# Minibinder mutations against inositol monophosphatase

The target is inositol monophosphatase from Listeriaceae.

Target sequence: MGLEKIDQLAREWLEEAGNRIFMALEQANIEVEAKSDRNDLVTNVDKSTERYFAEKIAENFPEHRLLGEEGYGEEITSLEGIVWVLDPIDGTVNFVEQKRNFAISLGIYQEGVGELAYIYDIVGGEFYFAKRGEGAFVNDVEIPKLAKNNKLEDSLVIINTASVRKFPHMLPVIQAARGLRLYGAATLEYMAVATGRADAYVSANLSPWDIGAGKIIAEEVGAIVTRVDGSEMLITEKGDSFVASPGVHAEILRDYSR

Starting binder, the initial reference: MSPLQESRRQLLRQLRRLREVLLASSELSEEEREVLAFVDEAIAALSAPDFPEEPEVYFAYFHGYMRAIRENPSLRKRMPYRRRR

Predicted starting complex, target first:
Amino acid sequence: MGLEKIDQLAREWLEEAGNRIFMALEQANIEVEAKSDRNDLVTNVDKSTERYFAEKIAENFPEHRLLGEEGYGEEITSLEGIVWVLDPIDGTVNFVEQKRNFAISLGIYQEGVGELAYIYDIVGGEFYFAKRGEGAFVNDVEIPKLAKNNKLEDSLVIINTASVRKFPHMLPVIQAARGLRLYGAATLEYMAVATGRADAYVSANLSPWDIGAGKIIAEEVGAIVTRVDGSEMLITEKGDSFVASPGVHAEILRDYSR
Amino acid sequence: MSPLQESRRQLLRQLRRLREVLLASSELSEEEREVLAFVDEAIAALSAPDFPEEPEVYFAYFHGYMRAIRENPSLRKRMPYRRRR
Repeated sequence: MGLEKIDQLAREWLEEAGNRIFMALEQANIEVEAKSDRNDLVTNVDKSTERYFAEKIAENFPEHRLLGEEGYGEEITSLEGIVWVLDPIDGTVNFVEQKRNFAISLGIYQEGVGELAYIYDIVGGEFYFAKRGEGAFVNDVEIPKLAKNNKLEDSLVIINTASVRKFPHMLPVIQAARGLRLYGAATLEYMAVATGRADAYVSANLSPWDIGAGKIIAEEVGAIVTRVDGSEMLITEKGDSFVASPGVHAEILRDYSR
Repeated sequence: MSPLQESRRQLLRQLRRLREVLLASSELSEEEREVLAFVDEAIAALSAPDFPEEPEVYFAYFHGYMRAIRENPSLRKRMPYRRRR
């Protein structure tokens, strides 16, 4: 039906985009602009990368739609048909300030179902992939399923100050955990949970393109993805996000949501 | 450390791990011997002090590494993901 062709081309386009982003980093000619506030950045590289995908999709799949952060795709309120959910550079502040710890995030949805997902940590050399029902991979090596019975007291958690401000019950969670980590890019924090390097990630507010790929990959390895209150997360809606290994997810909801 | 230096270091680590997996086998197929030859070449190049500072050269080796694993399912099974703590 076309998922194999989509996968083939997506990988080729991600490879080319990664090369272009890396070259932009090395040339140190990155134009930076603030969007909604001084910490919400976009660059010429974000825009050109999303335009690259928009043009390639239009050329090869004229009936497919693109939901992207920079607006080169259509305004989308539903996932009917085939939708490419793209964040061309997740972690733009890290991209600008650190030149690492950022990623391309690409999710492919068919009739609202996440079918393919890619997260490319270009500088870190990690290419994450999942196909629905077939598990998840980093650099083509299978990621093991997450343990089902991990405990919060033995866990590393990723919960930033905005999340504690919006959900004050997360402070006791941090205090109960073994430790706190912050990476500054939603997709890489999702991958920290998916790979078991951390056991939970809570975010106060994520857009569809922040979670479009990460949700697919995390679920393929058995992570539980919900709103903070445990309710279903619709990736078409901006909002809070809670991803964790099954045991830690259940423990937090049971013992710390009150 | 520059982004290219970081990328080189990460790829070297992955290549050395693949080399360990290959050398742990008592006998290699013809395809696996070709992978080992590529891995040895890539390690030598990426660790050389005169490695080109052009990202295209790095990416040729990175994509070659990815292809080697993708096209050799027996190697994929023997390279379990190592979780860093």

All structures and binding effects described here are computed predictions rather than measurements.

## F62→L and Y65→M

In binder helix 3, F62 rests against target Y120 and G125, while Y65 only grazes target N139. What F62→L and Y65→M do, basically, is cut predicted binding sharply. The candidate has no reliable bound pose. Leucine may be too small to replace the ring at 62, although either mutation could be responsible.

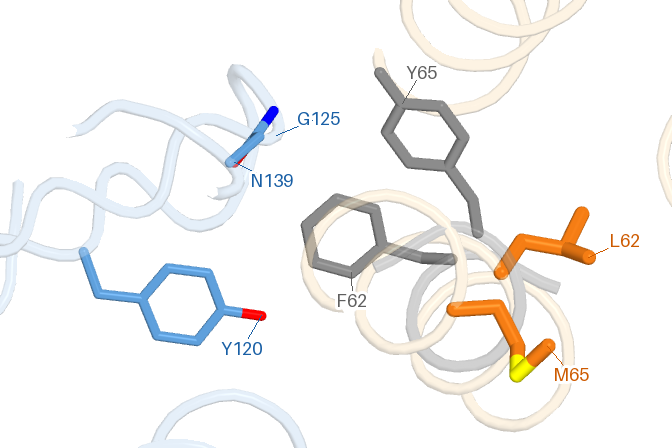
F62→L and Y65→M overlaid on the reference pose near target Y120, G125 and N139, with old side chains gray, new ones orange and target residues blue. These views use one predicted model apiece and draw its polar contacts as dashes; the text counts only contacts that most of the models share.

## Y81→Q and R83→Q

In the binder's tail, Y81 lies against target V138, P144 and T195 and hydrogen-bonds to target R197. Binder R83 touches target G196. In silico, Y81→Q with R83→Q should lower affinity greatly. No dependable pose emerges. Polar glutamine may suit the largely nonpolar patch around position 81 poorly, but its effect cannot be separated from that of R83→Q.

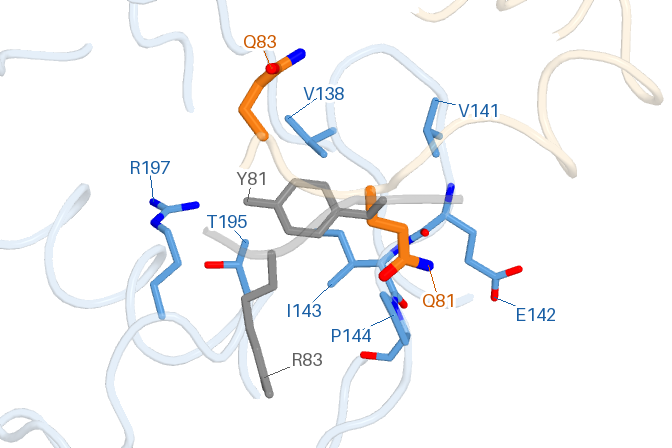
Y81→Q and R83→Q overlaid on the reference pose near target V138, P144, T195 and R197.

## L4→F and R85→D

Binder L4, in helix 1, leans on target F22 and makes a backbone hydrogen bond to target E26. Tail residue R85 has no lasting contact. With L4→F and R85→D in place, the binder is predicted to fall far short of the reference. Its placement becomes uncertain. The ring may crowd target F22, or the tail's charge reversal may be unfavorable.

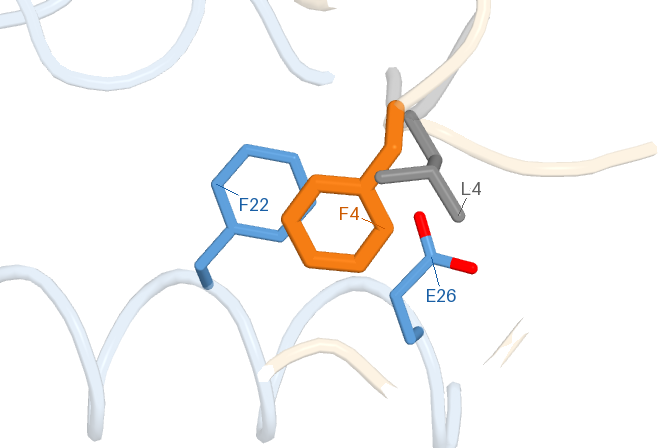
L4→F overlaid on the reference pose near target F22 and E26.

## L4→V

This mutation shortens the binder leucine that meets target F22 and E26. Checked in silico, L4→V looks like a major downgrade. The model cannot place the candidate with confidence. Valine has less reach and favors helices less than leucine does, and either property could weaken the fit against target F22.

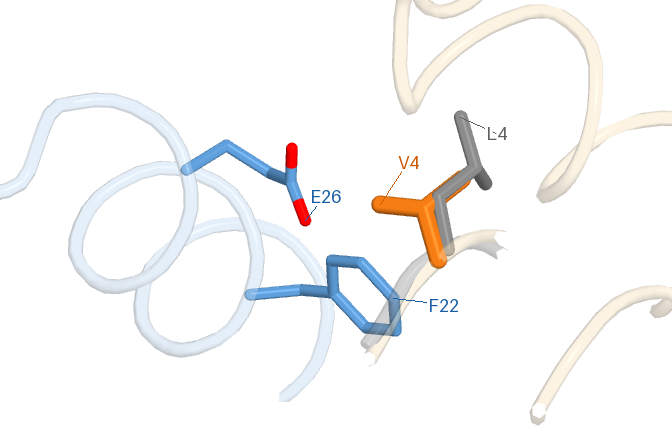
L4→V overlaid on the reference pose beside target F22 and E26.

## P3→D, F62→L and R83→E

Binder P3, in helix 1, contacts target F22 and V123. Binder F62 covers target Y120 and G125, and tail residue R83 meets target G196. Together, P3→D, F62→L and R83→E appear highly detrimental to predicted binding. No convincing complex forms. A charge beside nonpolar target residues is one plausible cost and the lost ring at 62 another, though neither is isolated.

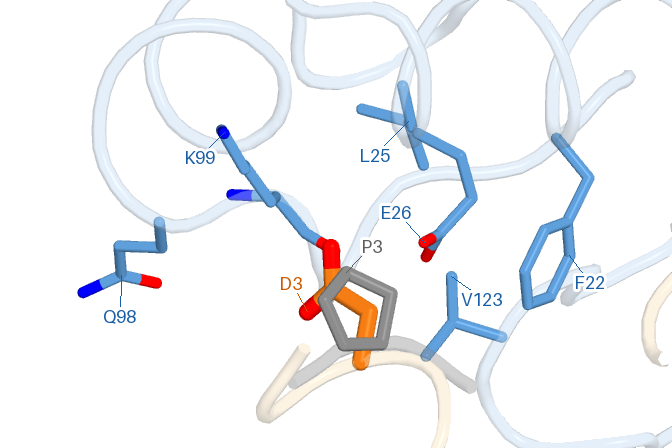
P3→D overlaid on the reference pose near target F22, L25, E26 and V123.

## P3→D and E6→Q

Along binder helix 1, P3 touches target F22 and V123, while E6 sits against target V123 and forms a salt bridge with target R100. What P3→D and E6→Q do is greatly reduce predicted binding. The pose is again unresolved. Aspartate may be a poor substitute for proline's nonpolar ring, though E6→Q could contribute.

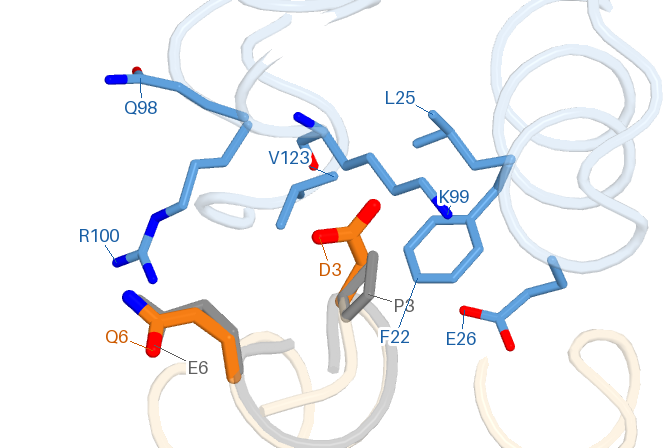
P3→D and E6→Q overlaid on the reference pose near target F22, R100 and V123.

## E56→Q, F62→D and R76→L

In binder helix 3, E56 touches target M23, and F62 meets target Y120 and G125. In helix 4, R76 hydrogen-bonds to the backbone of target D140. In silico, E56→Q, F62→D and R76→L should lower affinity steeply. There is no trustworthy pose to inspect. Replacing an aromatic packing surface with a small charged group at 62 is a likely cost, but the other mutations may add to it.

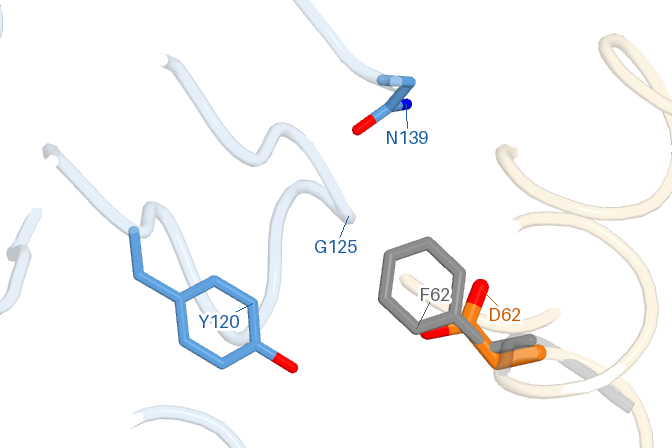
F62→D overlaid on the reference pose near target Y120, G125 and N139.

## F62→W

This mutation enlarges the binder ring facing target Y120 and G125. With F62→W in place, the binder is predicted to outperform the reference by a wide margin, and it becomes the new reference.

W62 stays against target G125 and hydrogen-bonds to target Y120. Indole offers both a broad face and a polar NH, which probably suits a site made of a glycine and a tyrosine. Elsewhere, binder R85 gains contact with target L156 and a salt bridge to target D199, while binder M66 leaves target F127.

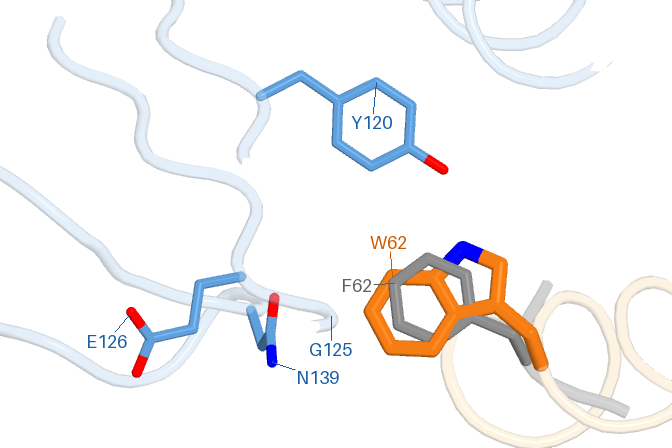
F62→W beside target Y120, G125, E126 and N139.

## M66→R

Binder M66, a helical turn beyond W62, now rests on target N139. Checked in silico, M66→R looks like a downgrade. Arginine still reaches that asparagine, but helix 1 loses hydrogen bonds, from binder S7 to the target V123 backbone and from binder Q14 to target N139 and the G125 backbone. The cost may come from a shift in how this candidate sits, more than from arginine's own contact.

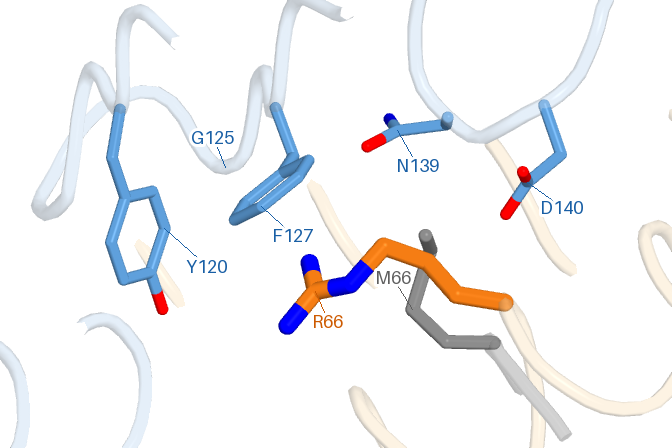
M66→R near target Y120, F127, N139 and D140.

## P3→Y, Q10→F and Q14→T

In the reference, binder P3 nestles among target F22, L25, K99 and V123. Farther along helix 1, Q10 touches target G124, and Q14 hydrogen-bonds to target N139 and the G125 backbone. P3→Y, Q10→F and Q14→T appear severely detrimental to modelled binding. The candidate finds no well-defined position. The rings may be too bulky, and threonine is probably too short to keep glutamine's bonds.

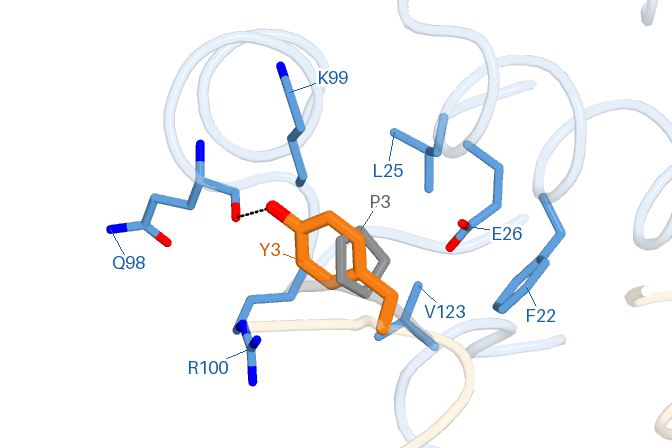
P3→Y near target F22, L25, K99 and V123.

## R70→N and R84→Y

Binder R70, in helix 3, forms a salt bridge with target D140 while lying near the positive charge of target R11. Tail residue R84 only brushes target R197. What R70→N and R84→Y do, basically, is reduce predicted binding by a large amount. N70 scarcely reaches target D140, and Y84 remains marginal at target R197. The lost salt bridge is the likelier cause, although it is not tested alone.

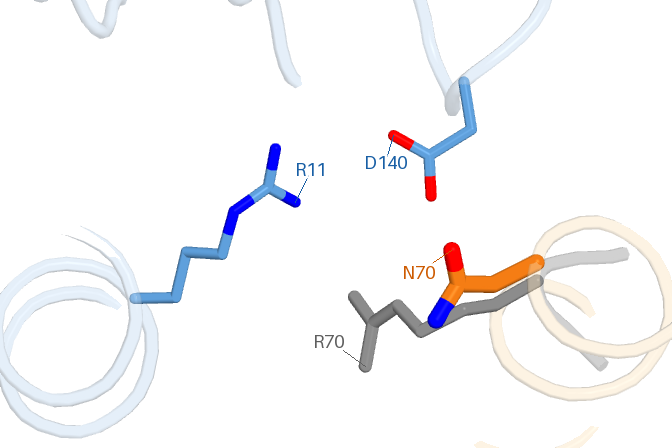
R70→N with target R11 and D140.

## E6→Y and H63→Y

Binder E6 lies against target R100 and V123, pairing its charge with the arginine. Binder H63, in helix 3, touches and hydrogen-bonds to target E15. In silico, E6→Y with H63→Y should raise affinity, and both are carried into the reference.

Y6 keeps the same neighbors without the salt bridge. Y63 stays against target E15 and hydrogen-bonds to its backbone and to target N19. Binder M1 loses a backbone hydrogen bond to target R100, and binder M79 loses contact with target V141. Aromatic packing at 6, longer polar reach at 63, or both may outweigh these losses.

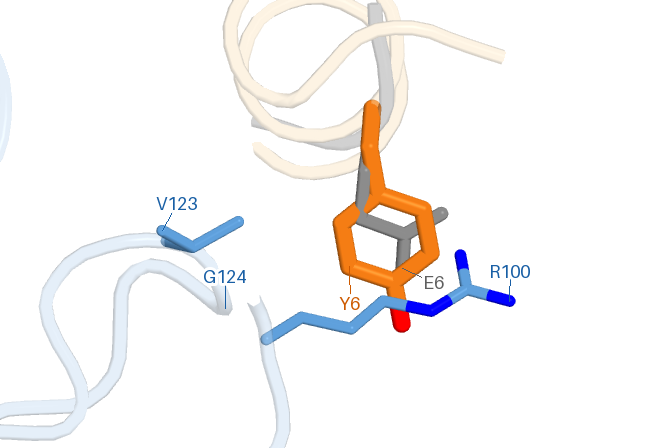
E6→Y beside target R100, V123 and G124.

## Y63→Q and Y81→I

Binder Y63 engages target E15 and N19, while binder Y81 covers target V138, P144 and T195 and hydrogen-bonds to target R197. With Y63→Q and Y81→I in place, the binder is expected to roughly match the reference, which is retained.

Q63 hydrogen-bonds to target E15, and I81 keeps the packing without the bond to target R197. Binder E56 and F59 lose contact with target M23 and N19, respectively, and binder W62 loses its bond to target Y120. The tail may compensate: M79 regains target V141, and R82 forms a salt bridge with target E126, though it also approaches the like-charged target R197.

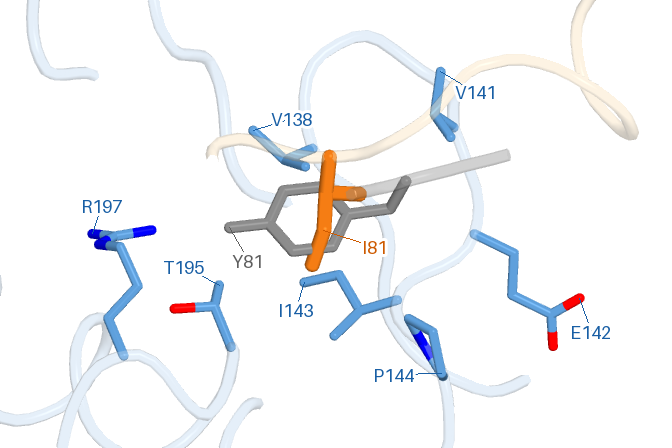
Y81→I near target V138, P144, T195 and R197.

## R84→K

This mutation keeps the positive charge at a binder tail position that only skims target R197. Checked in silico, R84→K looks like a wash, and the reference stands. Lysine is equally peripheral, which probably explains the indifference. Binder E56 loses contact with target M23 at no evident cost.

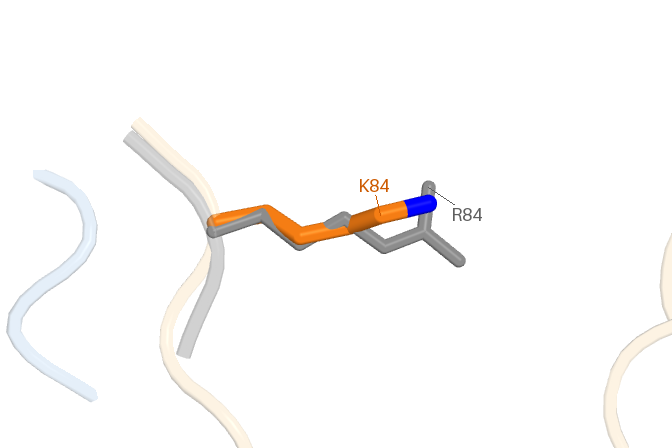
R84→K in the binder, with no target residue close enough to be drawn.

## S7→A, M66→R and P80→R

Binder S7, in helix 1, touches target F22 and hydrogen-bonds to the target V123 backbone. Binder M66 rests on target N139, and tail residue P80 grazes target V141. S7→A, M66→R and P80→R appear beneficial to predicted binding, and all are kept.

A7 stays against target F22 without serine's hydrogen bond. R66 lies on target F127 despite the nearby charge of target R11, and R80 hardly meets target V141. Binder Y58, W62 and R70 gain packing against target F22, Y120 and D140, respectively, while binder P3 leaves target V123. Closer seating of helix 3 may explain the gain. M66→R alone lowers predicted binding in an earlier reference, so its effect may depend on context, and no single mutation can be credited.

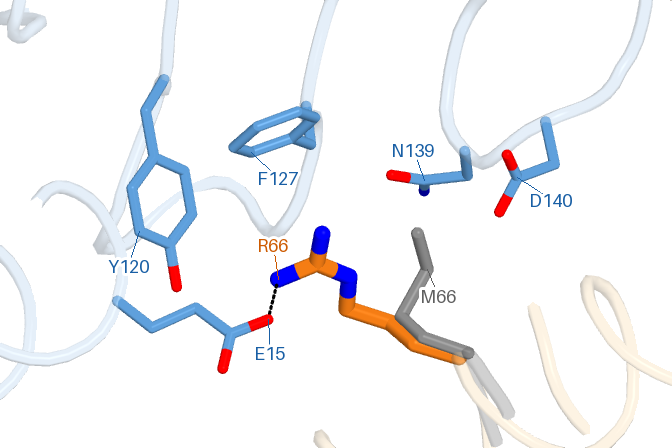
M66→R near target E15, Y120, F127, N139 and D140.

## E6→Y, S7→A, F62→W, H63→Y, M66→R and P80→R combined

The overall best design carries these mutations. Its interface is modelled with confidence, and its predicted binding is far better than that of the starting binder.

Final sequence: MSPLQYARRQLLRQLRRLREVLLASSELSEEEREVLAFVDEAIAALSAPDFPEEPEVYFAYWYGYRRAIRENPSLRKRMRYRRRR

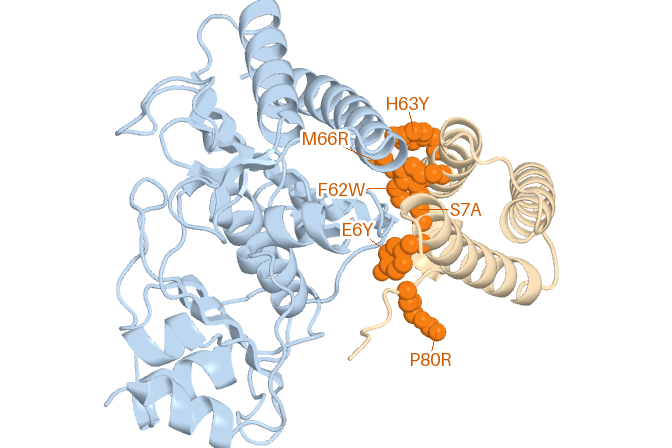
The whole final complex, with the target pale blue, the binder pale orange and side chains that differ from the start as orange spheres.

## What the target wants from a binder

The predictions favor aromatics that can also hydrogen-bond along binder helix 3. W62, against target Y120 and G125, has the clearest support. Y63 reaches target E15 and N19, and a long, basic side chain at 70 appears to suit target D140.

In binder helix 1, they favor P3 near target L25 and K99, L4 and a small residue at 7 against target F22, and Y6 against target R100 and V123. Binder Q14 supplies hydrogen bonds to target G125 and N139. In the tail, position 81 seems to need nonpolar bulk, from tyrosine or isoleucine, against target V138, P144 and T195, while 84 accepts arginine or lysine.

The predictions argue directly against valine at binder position 4. On the weaker evidence of combined mutations, they also disfavor aspartate or tyrosine at 3, phenylalanine at 4, leucine or aspartate at 62, asparagine at 70 and glutamine at 81. Arginine at 66 is favored only in the company of other mutations.